Engineer: The target is a bacterial methylated-DNA--protein-cysteine methyltransferase, a DNA repair protein, and the binder is a nanobody.

The target sequence is MSQLCYDIFDSPIGILTIVADTDALCRVMLPSNDHTTKEHECWHYAPSTTLLKQARTQLLDYLHGELHTFSLPLRPQGTPFQCAVWKALAHISFGQTWSYAKLAAHIGRPSASRAVGAANARNPLPIVLPCHRVIGSNGALTGFNGGLHIKRSLLYLEGTKPTHTCKTIMTS

The starting nanobody is QLQLVESGGGLVQAGGSMRLSCAASGSSSTYLHGWHRQAPGKQRELVAAILGSRTYYDDSVKGRFTISRDNTKNTVYLQMNSLKVEDTAVYYCARYSMARGEYDYWGQGTQVTVSS

The two are predicted to dock like this:
Amino acid sequence: MSQLCYDIFDSPIGILTIVADTDALCRVMLPSNDHTTKEHECWHYAPSTTLLKQARTQLLDYLHGELHTFSLPLRPQGTPFQCAVWKALAHISFGQTWSYAKLAAHIGRPSASRAVGAANARNPLPIVLPCHRVIGSNGALTGFNGGLHIKRSLLYLEGTKPTHTCKTIMTS
Amino acid sequence: QLQLVESGGGLVQAGGSMRLSCAASGSSSTYLHGWHRQAPGKQRELVAAILGSRTYYDDSVKGRFTISRDNTKNTVYLQMNSLKVEDTAVYYCARYSMARGEYDYWGQGTQVTVSS
Repeated sequence: MSQLCYDIFDSPIGILTIVADTDALCRVMLPSNDHTTKEHECWHYAPSTTLLKQARTQLLDYLHGELHTFSLPLRPQGTPFQCAVWKALAHISFGQTWSYAKLAAHIGRPSASRAVGAANARNPLPIVLPCHRVIGSNGALTGFNGGLHIKRSLLYLEGTKPTHTCKTIMTS
Repeated sequence: QLQLVESGGGLVQAGGSMRLSCAASGSSSTYLHGWHRQAPGKQRELVAAILGSRTYYDDSVKGRFTISRDNTKNTVYLQMNSLKVEDTAVYYCARYSMARGEYDYWGQGTQVTVSS
């Protein structure tokens, strides 16, 4: 049984928590995620771990606009359907977006857009597996693990203009 | 506290050029910066934005405007070439907060007037 290690650090989007086993990154937890789960009781704080240092560096470089593609071993845990959805996310390039329907079609399940959306919202590795790059067919921002303000910021960083306007001073 | 101070505006003839500057005090190198403008009777609109090596331009200014940053001076620039009367507006420098998902610090603005 692999011991899970974690690190916690400041970023441009707030405090991030990252979790890895011996060989792979398992979770990225966004600031609005529930950090009170009992799983933290079993995690070992190990910020000096080579893998956690790599993940932290790449996440920070991405958030500073200096990295566009992640190079990290990943181990997301879920059902076969969830893992198929999460694996397909890696095909969405920096600065591009897919609709939920396109993602569903890509995994061979074109009638499953709602289920794909639910799986996308449960992505254990947001940012690194780019669930934020999946949007509504009309350009609307829907469903994001860390809240729509973070999704908006990630898309804005990537040069993608969302068509859905919130109450603030966003341009059209 | 973060302050943004714009400079470089004024009157210029159509077809001319002008460079706006936005000096930031307080650490802001990790934030996305944007130049916005507001013409009389119009809504404020994003013109250009920069984060690290990434830049964004509104379609109305692509090829004519260039945003850049000098990190040693903590200053963001907007080089405006081939100016048109339609570019007449108050130009604002602003900082985007990725954590809040909004522009949350604004300069006072600088007037750019393009005469025919």

Where do they meet?

Analyst: The site includes the target's helical residues Leu63 and His64, a helical stretch from His149 to Glu158, and nearby loops bearing Pro12, Ile13 and Gly65. Numbering is sequential along each chain, without an antibody scheme. All structures and effects here are computed, and none is measured experimentally.

Engineer: With that nanobody as the reference, what does Y31E/L32F do?

Analyst: In CDR1, Tyr31 has no stable contact, while Leu32 rests against target Tyr156. Predicted affinity rises. Glu31 hydrogen-bonds to target His64, and Phe32 keeps the Tyr156 contact. Either the new bond or the aromatic pairing could explain the gain. This variant becomes the reference.

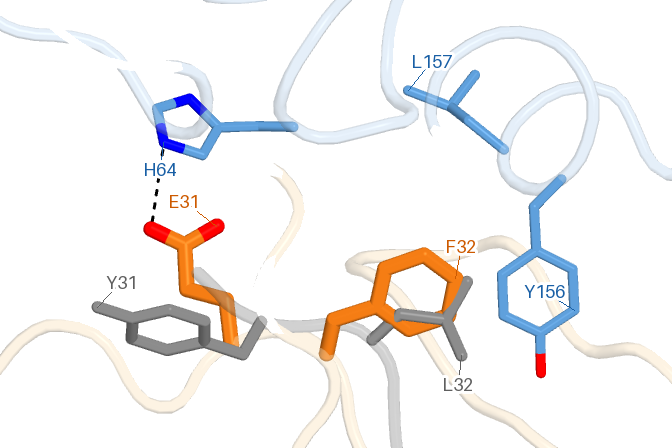
Y31E/L32F beside target His64, Tyr156 and Leu157, with old side chains gray, new ones orange and target residues blue. These views use one predicted model apiece and draw its polar contacts as dashes; some don't hold up in repeat predictions, and the text doesn't count them.

Engineer: What about L51S/Y96F?

Analyst: Leu51 in CDR2 lies against target His64, Gly65 and Leu157. Tyr96 in CDR3 touches target Ser153 and Tyr156, hydrogen-bonding to the serine. Computed binding goes down sharply. Ser51 only grazes His64, and Phe96 keeps its neighbors but lacks the bonding hydroxyl. Both losses may contribute.

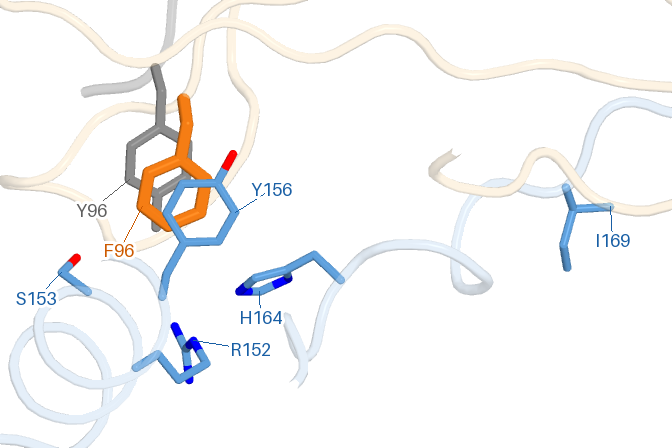
Y96F near target Arg152, Ser153 and Tyr156.

Engineer: And L51H/Y103M?

Analyst: This replaces the same leucine along with CDR3's Tyr103, which touches and hydrogen-bonds to target Tyr156. The predicted effect is strongly negative. His51 bonds to the backbone of target Leu63 but leaves Gly65, and Met103 hardly reaches Tyr156. The new bond apparently cannot offset those losses.

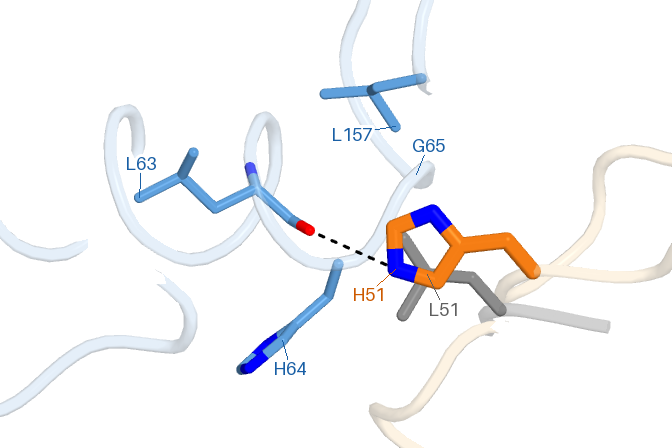
L51H among target Leu63, His64, Gly65 and Leu157.

Engineer: How does M98L/A99T fare?

Analyst: In CDR3, Met98 nestles among target Pro12, Ile13, Ser153 and Leu157. Ala99 touches Ile13, and its backbone bonds to target Pro12 and His149. The pair is predicted to be very damaging. Leu98 misses Leu157, Thr99 keeps only a bond to Pro12, and binder Tyr96 loses its Ser153 bond. Branched side chains may fit this spot poorly.

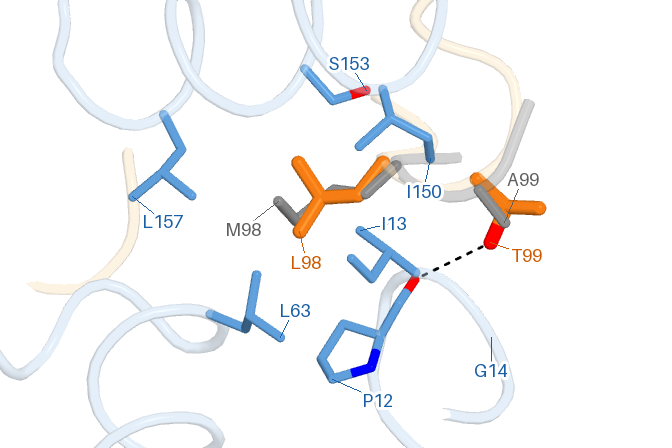
M98L/A99T beside target Pro12, Ile13, Ser153 and Leu157.

Engineer: What happens with L51F/G52L?

Analyst: Next to Leu51 and its patch, Gly52 just brushes target His64 and Glu66. Predicted affinity falls. Phe51 retains the leucine's partners and Leu52 meets target Gly65, so the contacts do not explain the drop.

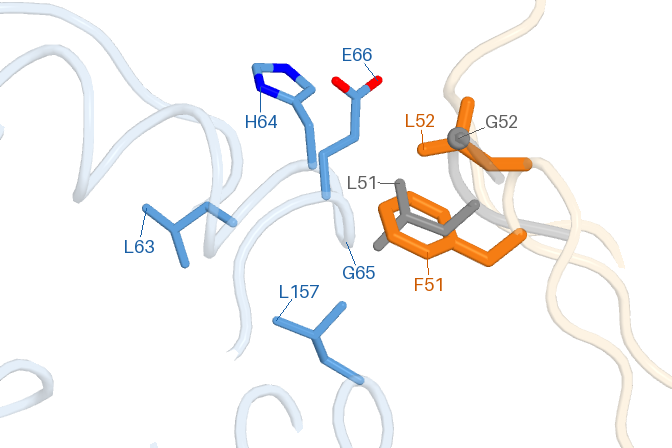
L51F/G52L near target His64, Gly65, Glu66 and Leu157.

Engineer: And A99I/G101S?

Analyst: Ala99 has its two backbone bonds, and the backbone of Gly101, also in CDR3, bonds to target Arg152. The pair is predicted to be tolerated, with binding about unchanged. Those bonds disappear, but Ile99 touches target Ile13 and Ser101 touches His149. Gains elsewhere, including a backbone bond between binder Gly52 and target His64, may compensate. The reference stays.

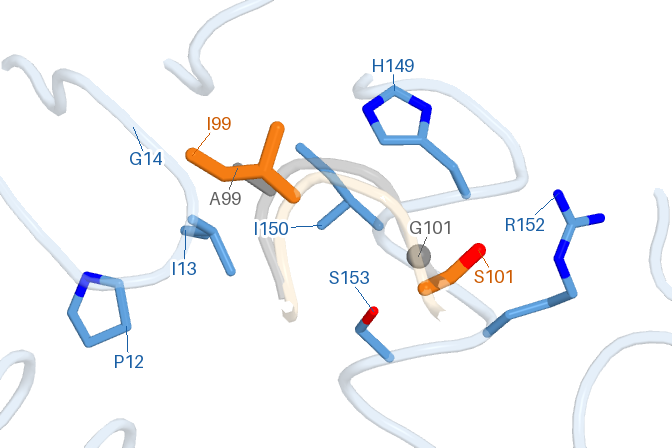
A99I/G101S beside target Pro12, Ile13, His149 and Arg152.

Engineer: What about L51Y/M98T?

Analyst: Leu51 and Met98 both touch target Leu157, from different loops. Computed binding goes down steeply. No reliable binding arrangement emerges, so disrupted hydrophobic packing is only a guess.

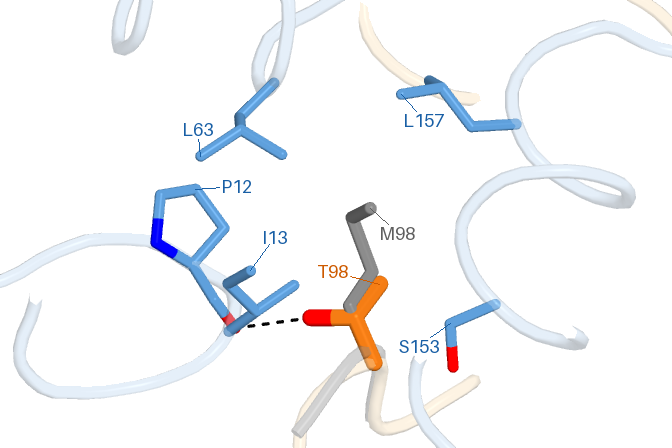
M98T with target Pro12, Ile13, Ser153 and Leu157.

Engineer: How about Y96F/G101K?

Analyst: Tyr96 and Gly101 bond to adjacent target residues, Ser153 and Arg152. The change is computed to be highly unfavorable, and the nanobody's placement is uncertain. Losing the hydroxyl could hurt, as could a positive lysine near arginine.

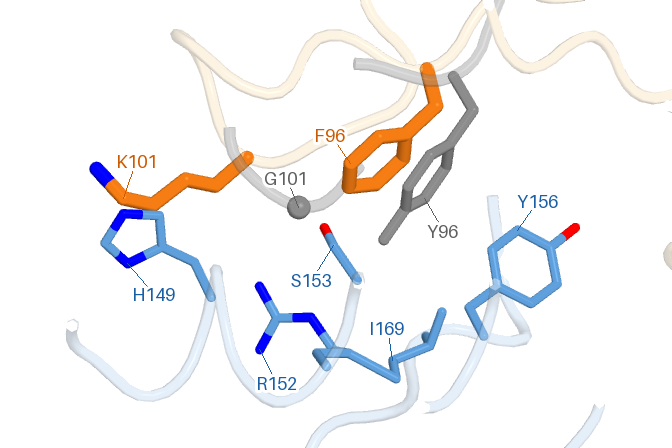
Y96F/G101K laid onto the reference pose, near target Arg152, Ser153 and Tyr156.

Engineer: What does A99T/Y103D do?

Analyst: Ala99 sits against target Ile13, and Tyr103 against target Tyr156. Predicted affinity falls a long way, leaving no trustworthy contacts to read. A short, charged aspartate is plausibly a poor substitute for the ring.

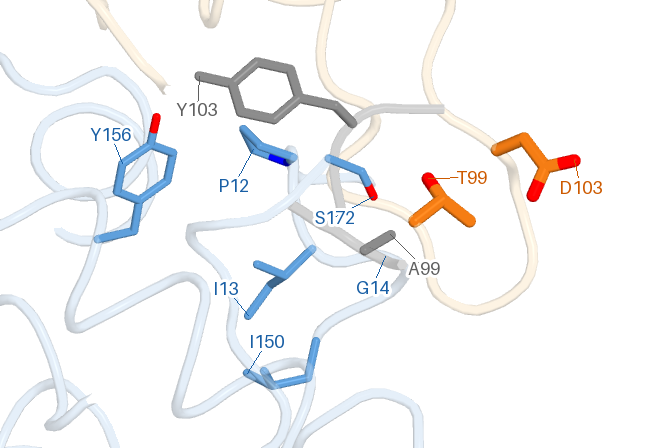
A99T/Y103D laid onto the reference pose, near target Pro12, Ile13 and Tyr156.

Engineer: And Y96V/M98V?

Analyst: Tyr96 and Met98 both contact target Ser153. The predicted effect is severely negative. The complex cannot be modelled with confidence, but the valines may be too short to replace either side chain.

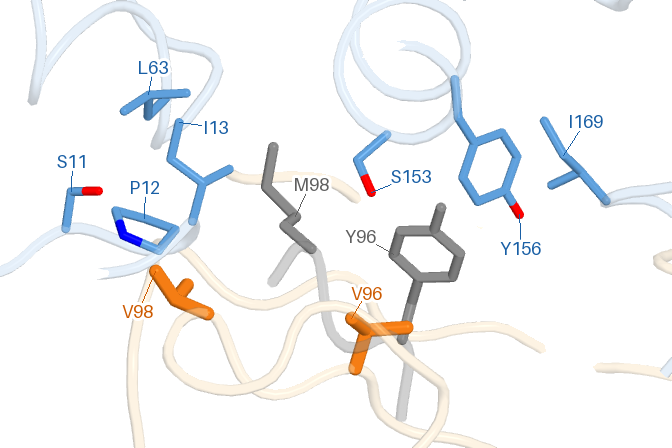
Y96V/M98V laid onto the reference pose, near target Pro12, Ile13, Ser153 and Tyr156.

Engineer: How does R54L/D58N compare?

Analyst: In CDR2, Arg54 touches target Gly65 and Phe94 and bonds to His68 and the Leu157 backbone. Asp58 has no lasting contact. Computed binding goes down. Leu54 touches all four partners without hydrogen bonds, suggesting that arginine's polar tip matters, although D58N could contribute.

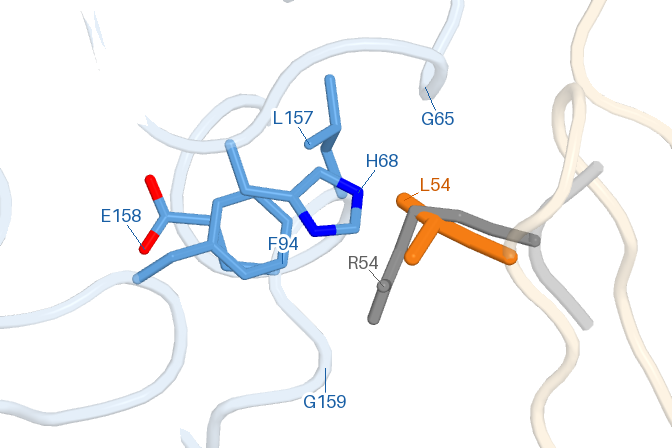
R54L among target Gly65, His68, Phe94 and Leu157.

Engineer: What about Y96W/Y103P?

Analyst: Both binder tyrosines lean on target Tyr156. Replacing them is predicted to be highly damaging, and no dependable pose results. Tryptophan may crowd the helix, while proline removes an aromatic ring and may distort the loop.

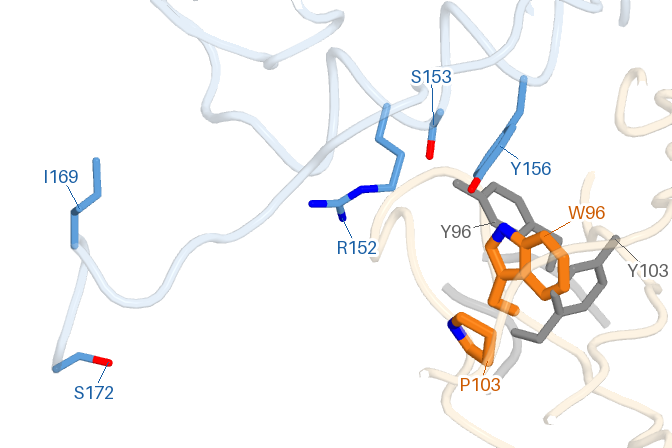
Y96W/Y103P with target Arg152, Ser153 and Tyr156.

Engineer: And H33I/Y56S?

Analyst: His33 in CDR1 has no persistent contact, and Tyr56 in CDR2 only skims target Gly159. The pair is computed to be favorable. Neither new residue holds a target contact, so the contacts leave the gain unexplained. This variant is now the reference.

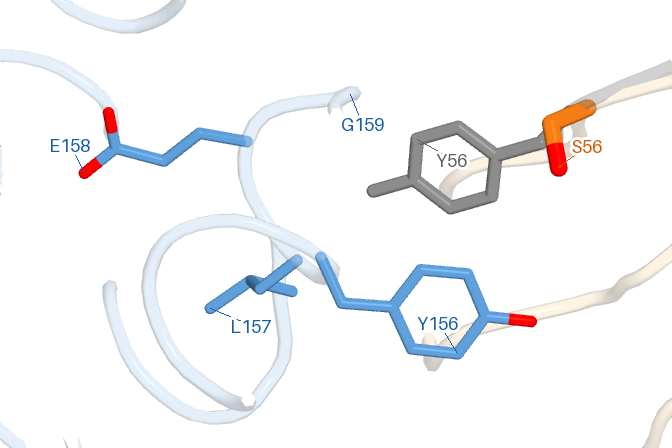
Y56S near target Tyr156, Leu157, Glu158 and Gly159.

Engineer: What does L51N/M98L do to it?

Analyst: Leu51 now lies against target Tyr156 and Leu157, while Met98 keeps its four partners. Predicted affinity falls sharply. Asn51 touches target His64 and bonds to the Leu63 backbone, and Leu98 misses Ile13. Neither reaches Leu157, which suggests a loss of hydrophobic packing.

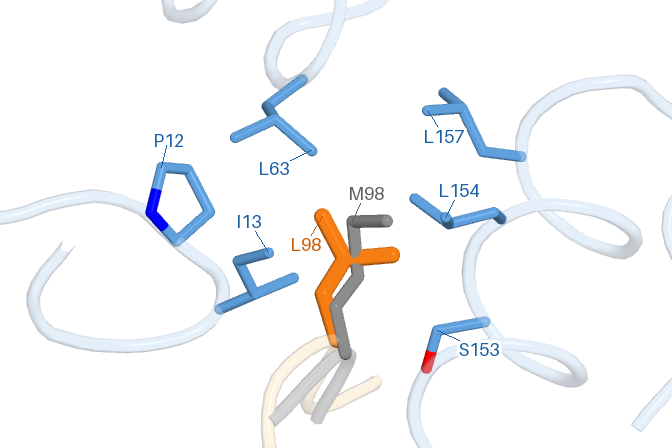
M98L beside target Pro12, Ile13, Ser153 and Leu157.

Engineer: How about Y96G/G101Q?

Analyst: Tyr96 and Gly101 still bond to target Ser153 and Arg152. The predicted effect is strongly negative, with no credible placement. Removing the whole tyrosine side chain is a likely cause, though glutamine's share is unknown.

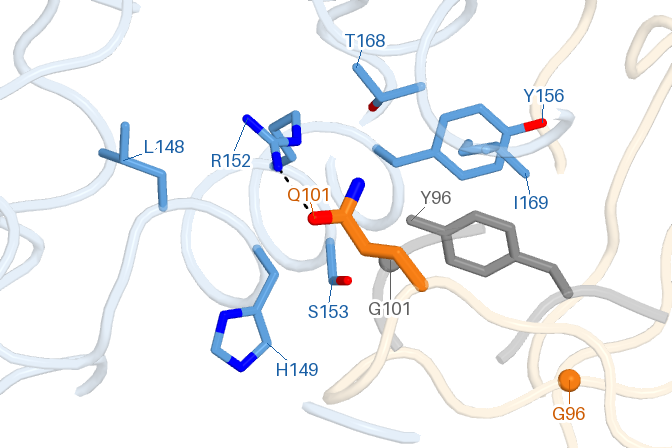
Y96G/G101Q with target His149, Arg152, Ser153 and Tyr156.

Engineer: And S53A/S56Y?

Analyst: In CDR2, Ser53 bonds to the backbone of target Gly65, and Ser56 has no regular partner. Computed binding goes up. Ala53 touches target Gly65 and Glu66 and forms a backbone-to-backbone bond with His64. The restored Tyr56 meets target Lys161. The loop may sit more snugly, but neither substitution can be credited alone. Both are kept.

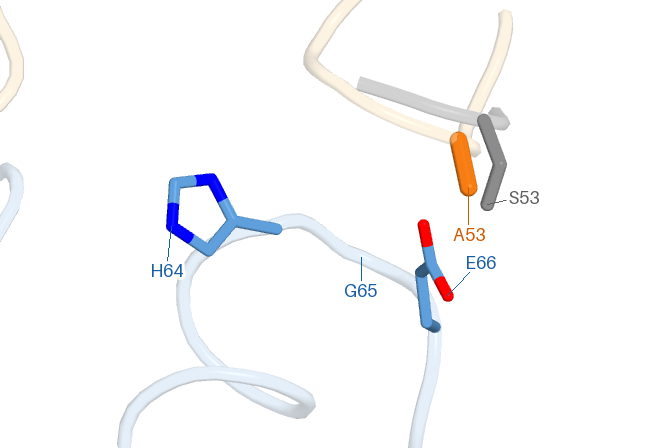
S53A beside target His64, Gly65 and Glu66.

Engineer: Which variant ranks highest overall?

Analyst: That one, which differs from the start by Y31E/L32F/H33I/S53A. Its predicted affinity is far higher than the start's, and its interface is modelled with confidence.

Its sequence is QLQLVESGGGLVQAGGSMRLSCAASGSSSTEFIGWHRQAPGKQRELVAAILGARTYYDDSVKGRFTISRDNTKNTVYLQMNSLKVEDTAVYYCARYSMARGEYDYWGQGTQVTVSS

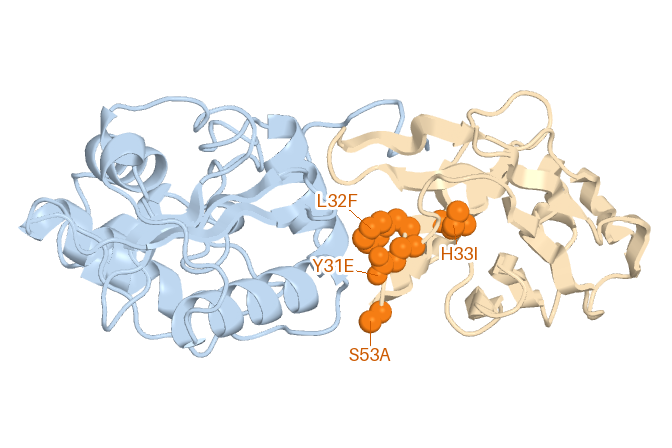
The whole final complex, with the target pale blue, the binder pale orange and side chains that differ from the start as orange spheres.

Engineer: So what does this target want from a binder?

Analyst: The predictions favor hydrophobic and aromatic cover around target Ser153, Tyr156 and Leu157. On the binder, that means leucine at 51, hydrogen-bonding tyrosines at 96 and 103, and a long, flexible methionine at 98 that also reaches target Pro12 and Ile13. Around this core, they favor binder Glu31 and a small Ala53 by target His64, and Arg54 bonding to the backbone at the helix end. Binder Phe32, Ile33 and Tyr56 accompany these, though paired substitutions leave individual contributions uncertain.

Binder positions 99 and 101 show some latitude, accepting isoleucine and serine together. The predictions argue against stripping the polar tip from 54 and, above all, against replacing Leu51, Tyr96, Met98 or Tyr103. Every variant that alters one of those four has lower computed binding, even when the replacement is chemically similar.